Engineer: The target is the phosphohistidine phosphatase SixA from Myxococcales: MELYVVRHAMAVEHGSRARDSERPLSEDGRKRMHQATKAFDTLGVAVDGILTSPYRRARETAELAAETLGIPDRIEDLSALAPGGSARAIAQALRQRCDESHRVMIVGHEPELGSLIGLLVCGDESAGFRMKKGGLSKLVIDDLRLERCAVLEWHLWPRHLLRMG

The starting design is a 67-residue minibinder: SRLHGLDLNQLSAAGRSVITEDGARVEFERLSDDLVRATVTDERRGVEYEVEYDLRTKTIVSFMRIR

Co-folded model of the target and the binder:
Amino acid sequence: MELYVVRHAMAVEHGSRARDSERPLSEDGRKRMHQATKAFDTLGVAVDGILTSPYRRARETAELAAETLGIPDRIEDLSALAPGGSARAIAQALRQRCDESHRVMIVGHEPELGSLIGLLVCGDESAGFRMKKGGLSKLVIDDLRLERCAVLEWHLWPRHLLRMG
Amino acid sequence: SRLHGLDLNQLSAAGRSVITEDGARVEFERLSDDLVRATVTDERRGVEYEVEYDLRTKTIVSFMRIR
Repeated sequence: MELYVVRHAMAVEHGSRARDSERPLSEDGRKRMHQATKAFDTLGVAVDGILTSPYRRARETAELAAETLGIPDRIEDLSALAPGGSARAIAQALRQRCDESHRVMIVGHEPELGSLIGLLVCGDESAGFRMKKGGLSKLVIDDLRLERCAVLEWHLWPRHLLRMG
Repeated sequence: SRLHGLDLNQLSAAGRSVITEDGARVEFERLSDDLVRATVTDERRGVEYEVEYDLRTKTIVSFMRIR
């Protein structure tokens, strides 16, 4: 299994009367994410589908990624990726949805994604894999257990992605 | 915590090089007051990694296989 982990791009600021789940990407966040996706060819990113948090900023990030990957119709919600979840809940949901042949991208939030990478790679949710908005990581997983089951291929902040495209 | 045999706690050690418990060689370069680059050479697996680590926030800024 190849797992690509994406933190949603920059969203508009939380308005006092707007629902947090409905905050869209900012104009700058959209532009930067589109530029970051240009690194996909250099990095060899190829997926069969995208699982996203149902939050608008994550879904819009997934749509930008899917457009570059040529798979606009292969985006599905995964509620475990919503804010307030846990690394273990995400891992468990992936284990139920995916097998060893899948190449999957997930789009979610901090701190859950950094905790997930630490859990799967090191068995330690505090290992320090914090993601920036629009950041991208690749894990390779032969047997998705709940911890210490992944090899980290790369972990990149946006400034590194922008240099590749 | 360990990343490909690298003890992440050793990333705060500003030495020139160390050998991991798994026999990989780690060479450190201080890039700034807060930023270190570690080059990990694992000859048994034939791989080489580059890690950038922020000492202040204890976060992995980047990780990439270079061989």

Where do they meet?

Analyst: The binder's fifth strand lies along the target strand running from V151 to L156, and also reaches target G128 to R130, W157 and H160. The binder's N-terminal loop touches target D124, F129, V151 and L152. All structures and binding outcomes here are computed predictions, not assay measurements.

Engineer: What happens with T to Q at position 59? That fifth-strand threonine rests against target R130.

Analyst: The replacement is expected to enhance affinity, and this variant becomes the working design. Q59 keeps that contact, adds target G128 and hydrogen-bonds to the R130 backbone. Its greater reach probably helps it engage this loop.

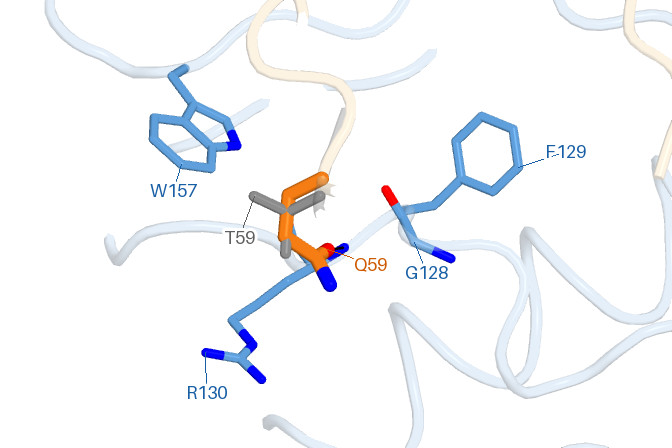
T to Q at position 59 near target G128, F129, R130 and W157, with the old side chain gray, the new one orange and target residues blue. The close-ups each come from a single predicted structure, whose polar contacts are dashed; the description keeps to bonds found in a majority of the models.

Engineer: Take V to I at position 18, E to R at 27 and Q to T at 59. Of these, only Q59 has steady target contacts, with G128 and R130.

Analyst: This is a poorer predicted binder and is dropped. Its placement is too uncertain to read contacts from. Restoring threonine may contribute, but the other replacements could too.

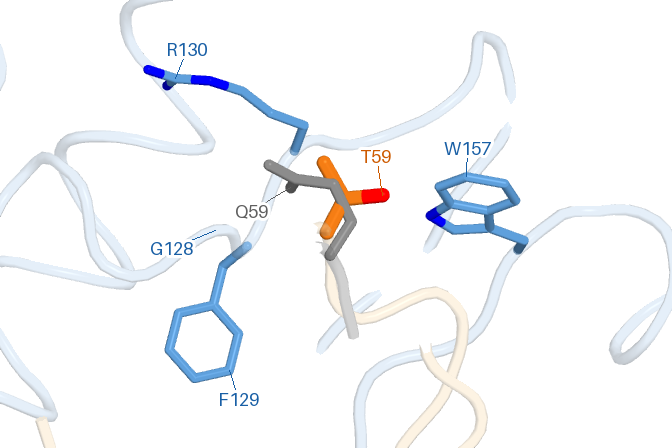
Q to T at position 59, with target G128, F129, R130 and W157.

Engineer: What about H to Y at position 4, V to M at 61 and S to A at 62? H4 touches target V151 and bonds to the L152 backbone, V61 pairs with target W157, and S62 meets target H160.

Analyst: Together they are predicted to stabilize the complex, and all are kept. Y4 retains the L152 bond but leaves V151, while M61 and A62 keep their partners. Binder M64 and R65 gain contact with target W154 and E153. The strand may sit better, though no single replacement can be credited.

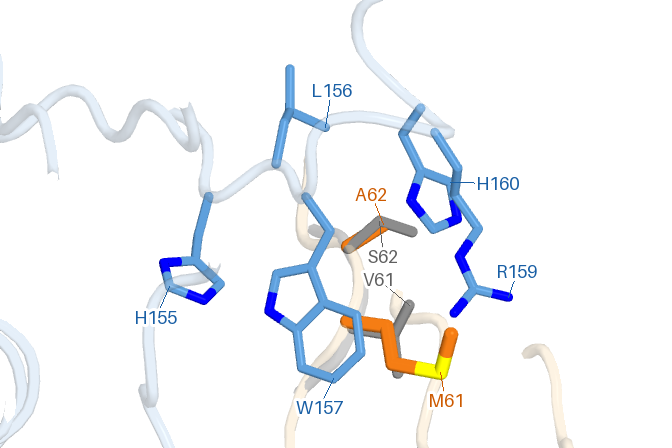
V to M at position 61 and S to A at 62, with target H155, L156, W157, R159 and H160.

Engineer: Consider R to N at position 2, Q to E at 10, A to R at 13 and I to L at 66. R2 grazes target C122, and the rest have no lasting contact.

Analyst: The set gives a predicted gain and joins the working design. N2 only brushes target C122 and A127. Binder I60 and M61 pick up target R130, while Y4 and Q59 lose their hydrogen bonds to the target backbone. These shifts don't clearly explain the result.

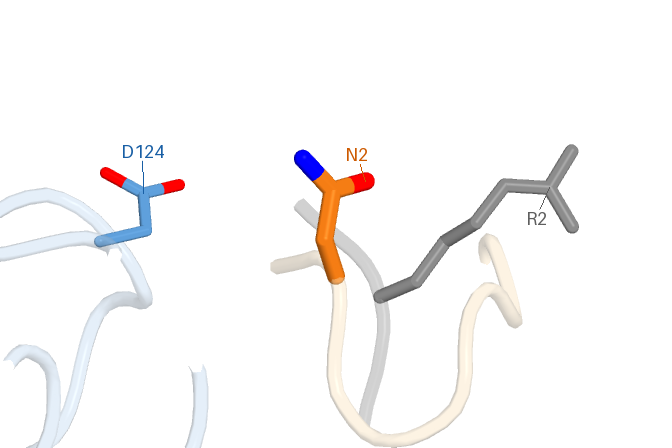
R to N at position 2, with target D124.

Engineer: And Q to I at position 59, where glutamine now just leans on target R130?

Analyst: Predicted affinity is essentially unchanged, so glutamine stays. I59 lies against target R130 and W157, suggesting that nonpolar contact can serve here as well.

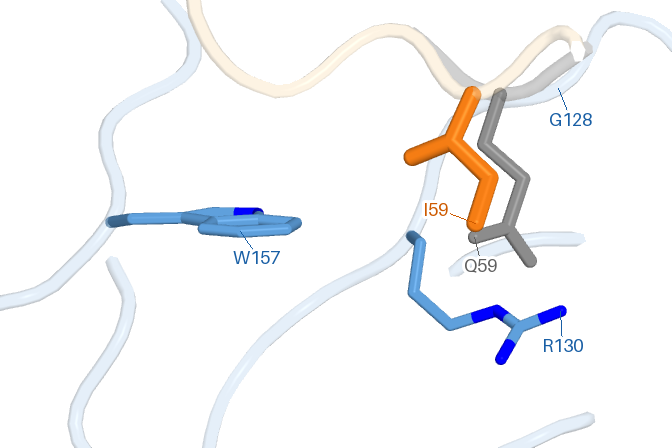
Q to I at position 59, with target G128, R130 and W157.

Engineer: How does A to H at position 62 fare? The alanine only skims target H155, W157 and H160.

Analyst: It is expected to reduce affinity, so alanine remains. H62 presses on target L156 and H160, while binder I60 and M61 lose R130 and bond to H155 and W157 instead. A rigid polar ring may fit poorly beside the target's leucine.

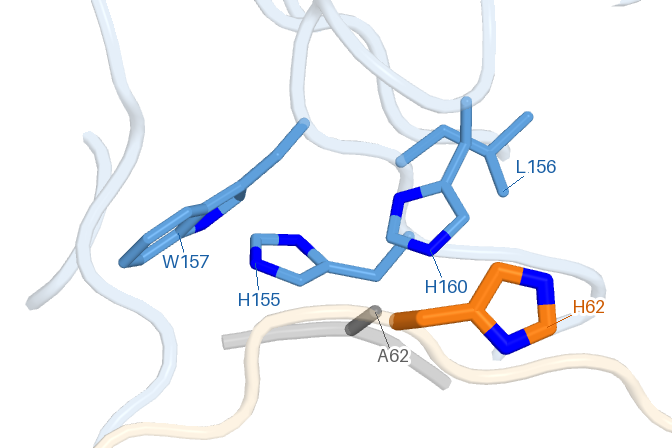
A to H at position 62, with target H155, L156, W157 and H160.

Engineer: Take D to P at position 33, T to V at 41, E to A at 48 and M to F at 61. Only M61 steadily touches the target, at R130.

Analyst: The predicted loss is large, and none is kept. F61 lies against target W157 and bonds to it through the backbone. The contacts don't explain the drop, which could also come from strain in the binder's own fold.

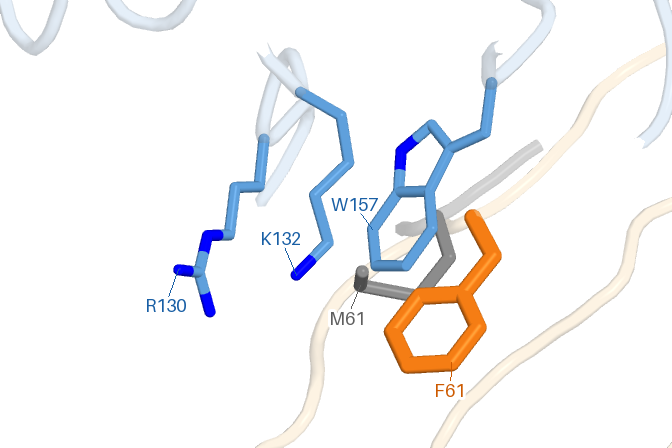
M to F at position 61, with target R130, K132 and W157.

Engineer: What of L to E at position 35? This third-strand leucine hardly reaches target R159.

Analyst: The variant is predicted to bind better and becomes the working design. E35 forms a salt bridge with R159, the likely reason, since a carboxylate complements arginine's charge as leucine cannot. Binder Q59 also regains target G128 and the R130 backbone bond, and adds W157.

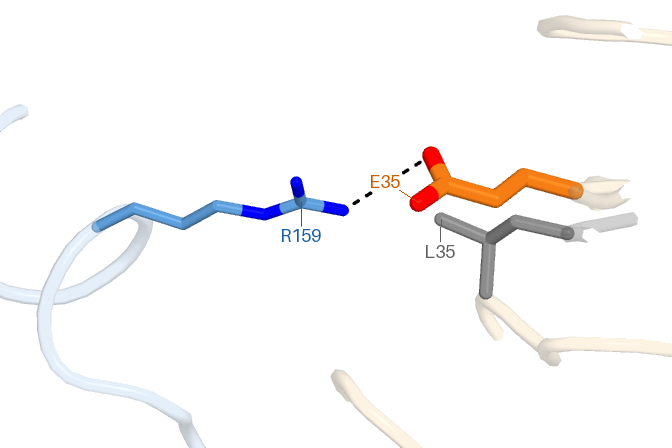
L to E at position 35, with target R159.

Engineer: Consider Q to Y at position 59 with A to H at 62. Q59 touches target G128, R130 and W157, and A62 touches target H160.

Analyst: The pair is predicted to destabilize the complex and is set aside. Y59 contacts only R130, without the hydrogen bond, and H62 again reaches target L156. Histidine was unfavorable alone, so tyrosine need not be the cause.

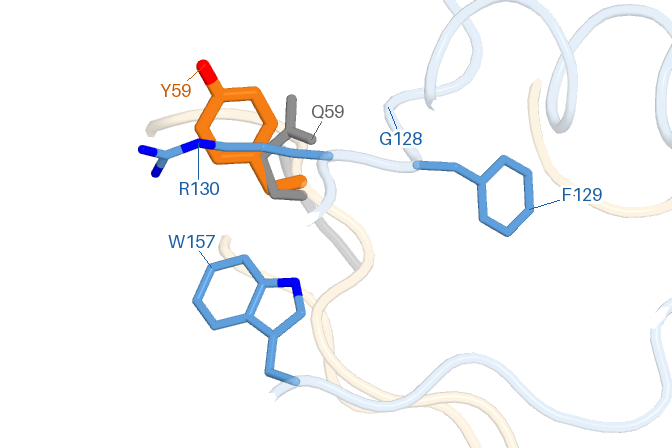
Q to Y at position 59, with target G128, F129, R130 and W157.

Engineer: What about A to Q at position 62, F to Y at 63 and R to V at 65? A62 meets target H160. F63 covers target L152 to W154 and pairs with H155, while R65 touches target V151 and forms a salt bridge with E153.

Analyst: This is a much poorer predicted binder, so the working design stands. Q62 adds target L156, Y63 loses W154, and V65 loses V151 and the salt bridge. Backbone pairing survives, which points to side-chain fit without singling out a position.

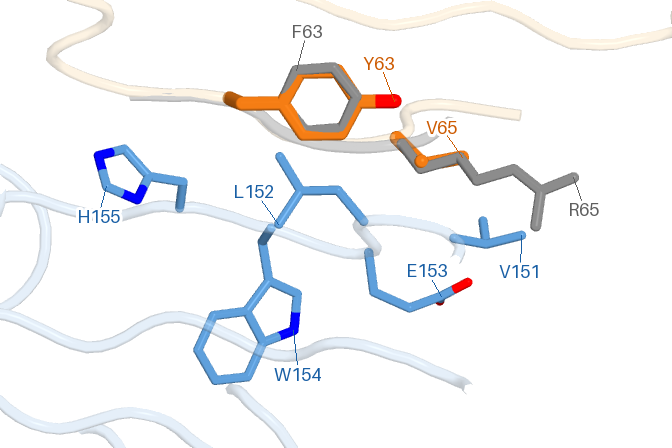
F to Y at position 63 and R to V at 65, with target V151, L152, E153, W154 and H155.

Engineer: Does Q to I at position 59 matter with E35 present? Glutamine here touches target G128 and W157 and bonds to the R130 backbone.

Analyst: Predicted binding is again about level, and Q59 stays. I59 rests on R130 and W157, and binder E52 gains a salt bridge with target R159. Glutamine's hydrogen bond appears dispensable.

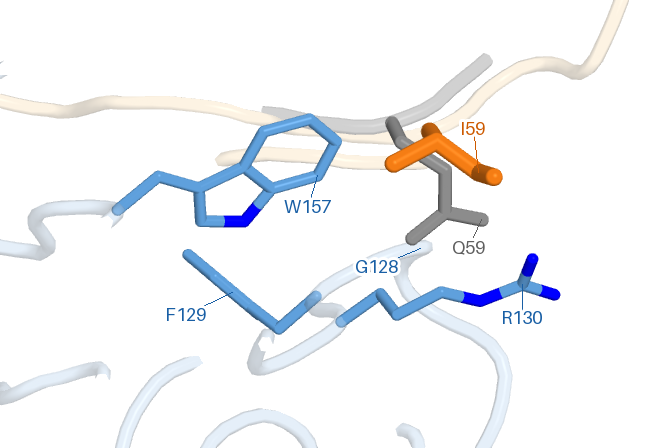
Q to I at position 59, with target G128, F129, R130 and W157.

Engineer: And E to D at position 52? This fourth-strand glutamate lies against target H160 and hydrogen-bonds to it.

Analyst: No appreciable change in affinity is predicted, so E52 is retained. The shorter D52 keeps the bond without the packing, suggesting that either acid will do.

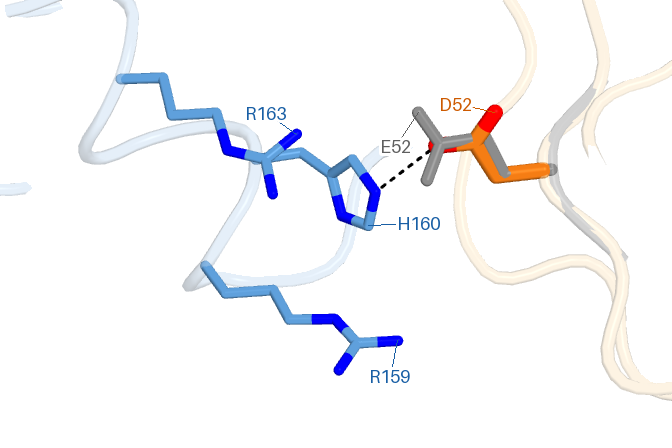
E to D at position 52, with target R159, H160 and R163.

Engineer: Take A to R at position 14, in the helix, and V to E at 47, in the fourth strand. Neither has a steady target contact.

Analyst: The result is a better predicted binder, and both are carried forward. The new residues also stay clear of the target. Binder R65 trades its salt bridge with target E153 for a bond to the L152 backbone. Any benefit seems indirect, and the contacts don't account for it.

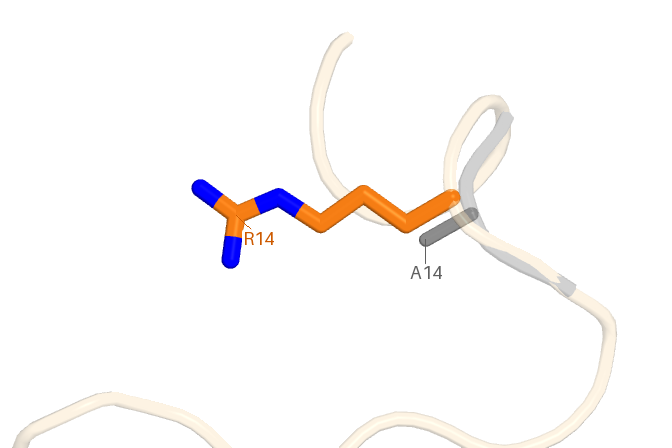
A to R at position 14, with no target residue near enough to draw.

Engineer: What about L to M at position 3, M to P at 61, F to Y at 63 and R to T at 65? L3 touches target F129, and M61 pairs with target W157. F63 and R65 together span target V151 to E153 and H155.

Analyst: They are expected to reduce affinity sharply and are discarded. M3 keeps F129 and P61 adds target R159, but Y63 stops packing against E153 and H155, and T65 leaves V151. Binder Q59 loses its R130 bond too. Proline lacks a backbone NH and may distort the strand, though its effect isn't isolated.

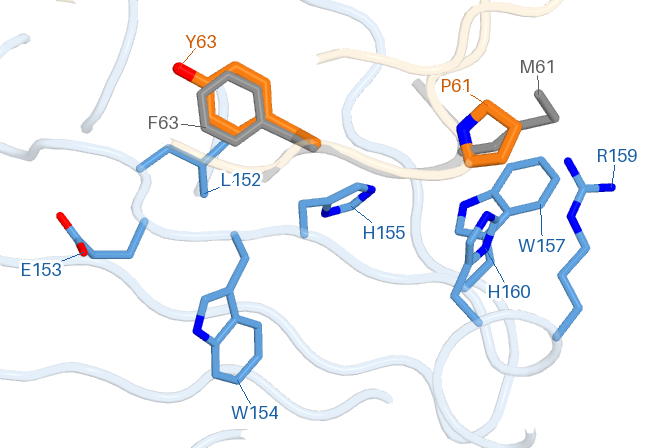
F to Y at position 63 and M to P at 61, with target L152 to H155, W157, R159 and H160.

Engineer: Consider E to D at position 35, K to R at 58, A to E at 62 and R to M at 65. E35 bridges to target R159, K58 grazes target G128, A62 meets target H160, and R65 contacts target V151 to E153.

Analyst: This variant is predicted to bind far worse and is not adopted. D35 loses R159, perhaps being too short, and R58 still only grazes G128. E62 adds target L156 and W157, while binder E52 loses its H160 bond. M65 keeps only E153. Several of these changes could share the cost.

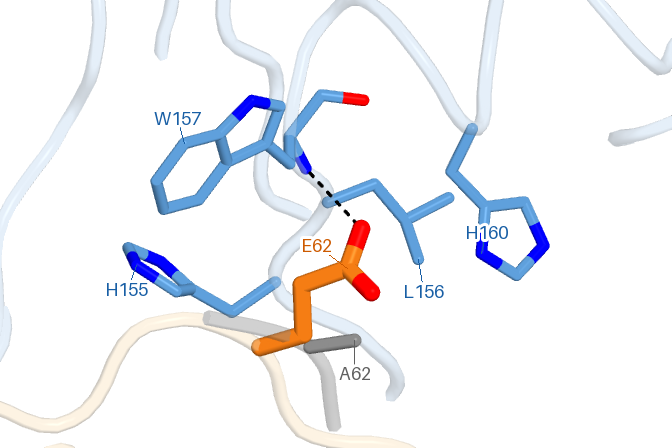
A to E at position 62, with target H155, L156, W157 and H160.

Engineer: How about K to R at position 58, A to L at 62 and M to F at 64? K58 brushes target G128, A62 touches target H160, and M64 lies on target W154 and L156.

Analyst: Predicted affinity holds about steady, so nothing is carried forward. R58 remains marginal, L62 adds L156, and F64 keeps only W154. Size alone seems not to be the problem at 62, although the replacements may offset each other.

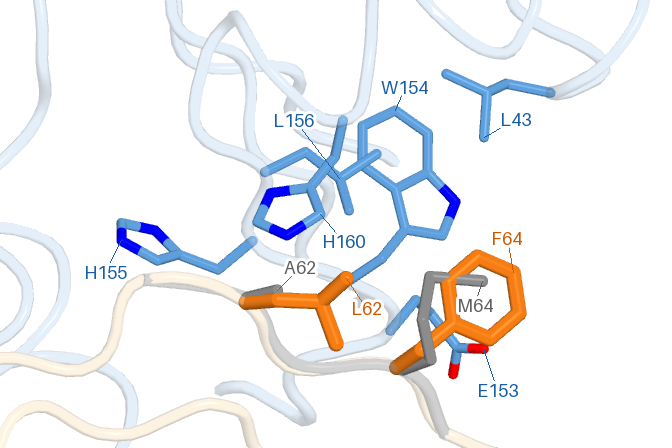
M to F at position 64 and A to L at 62, with target L43, E153 to L156 and H160.

Engineer: Which design comes out best overall?

Analyst: The working design that gained R14 and E47. It is predicted to bind far better than the start, with a confidently modelled interface: SNLYGLDLNELSRRGRSVITEDGARVEFERLSDDEVRATVTDERRGEEYEVEYDLRTKQIMAFMRLR

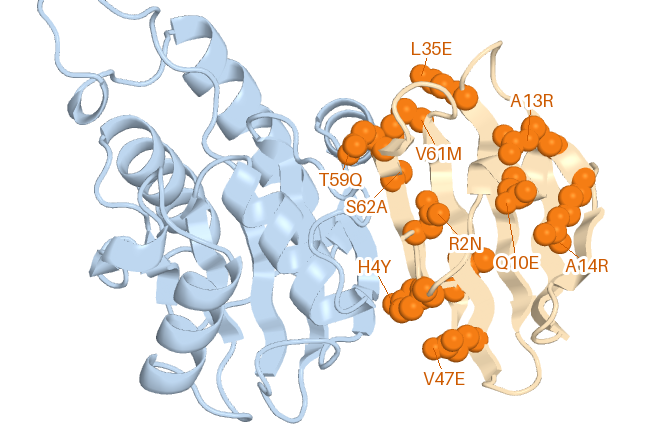
The whole final complex, with the target pale blue, the binder pale orange and side chains that differ from the start as orange spheres.

Engineer: What does this target want from a binder?

Analyst: The predictions favor a strand whose backbone pairs with target G128, W157, H155 and E153 through binder positions 60, 61, 63 and 65. Nonpolar I60, M61, F63 and M64 cover the target surface around F129 and L152 to W157, with binder L3 and Y4 alongside on target F129 and V121. They favor glutamate at 35 for target R159, either acid at 52 for target H160, glutamine or isoleucine at 59, and alanine, or possibly leucine, at 62.

They disfavor histidine at 62, and threonine does less well than glutamine at 59. Glutamine or glutamate at 62, phenylalanine or proline at 61, tyrosine at 63, aspartate at 35 and giving up R65 all warrant caution, though each appears only in combinations with large predicted losses.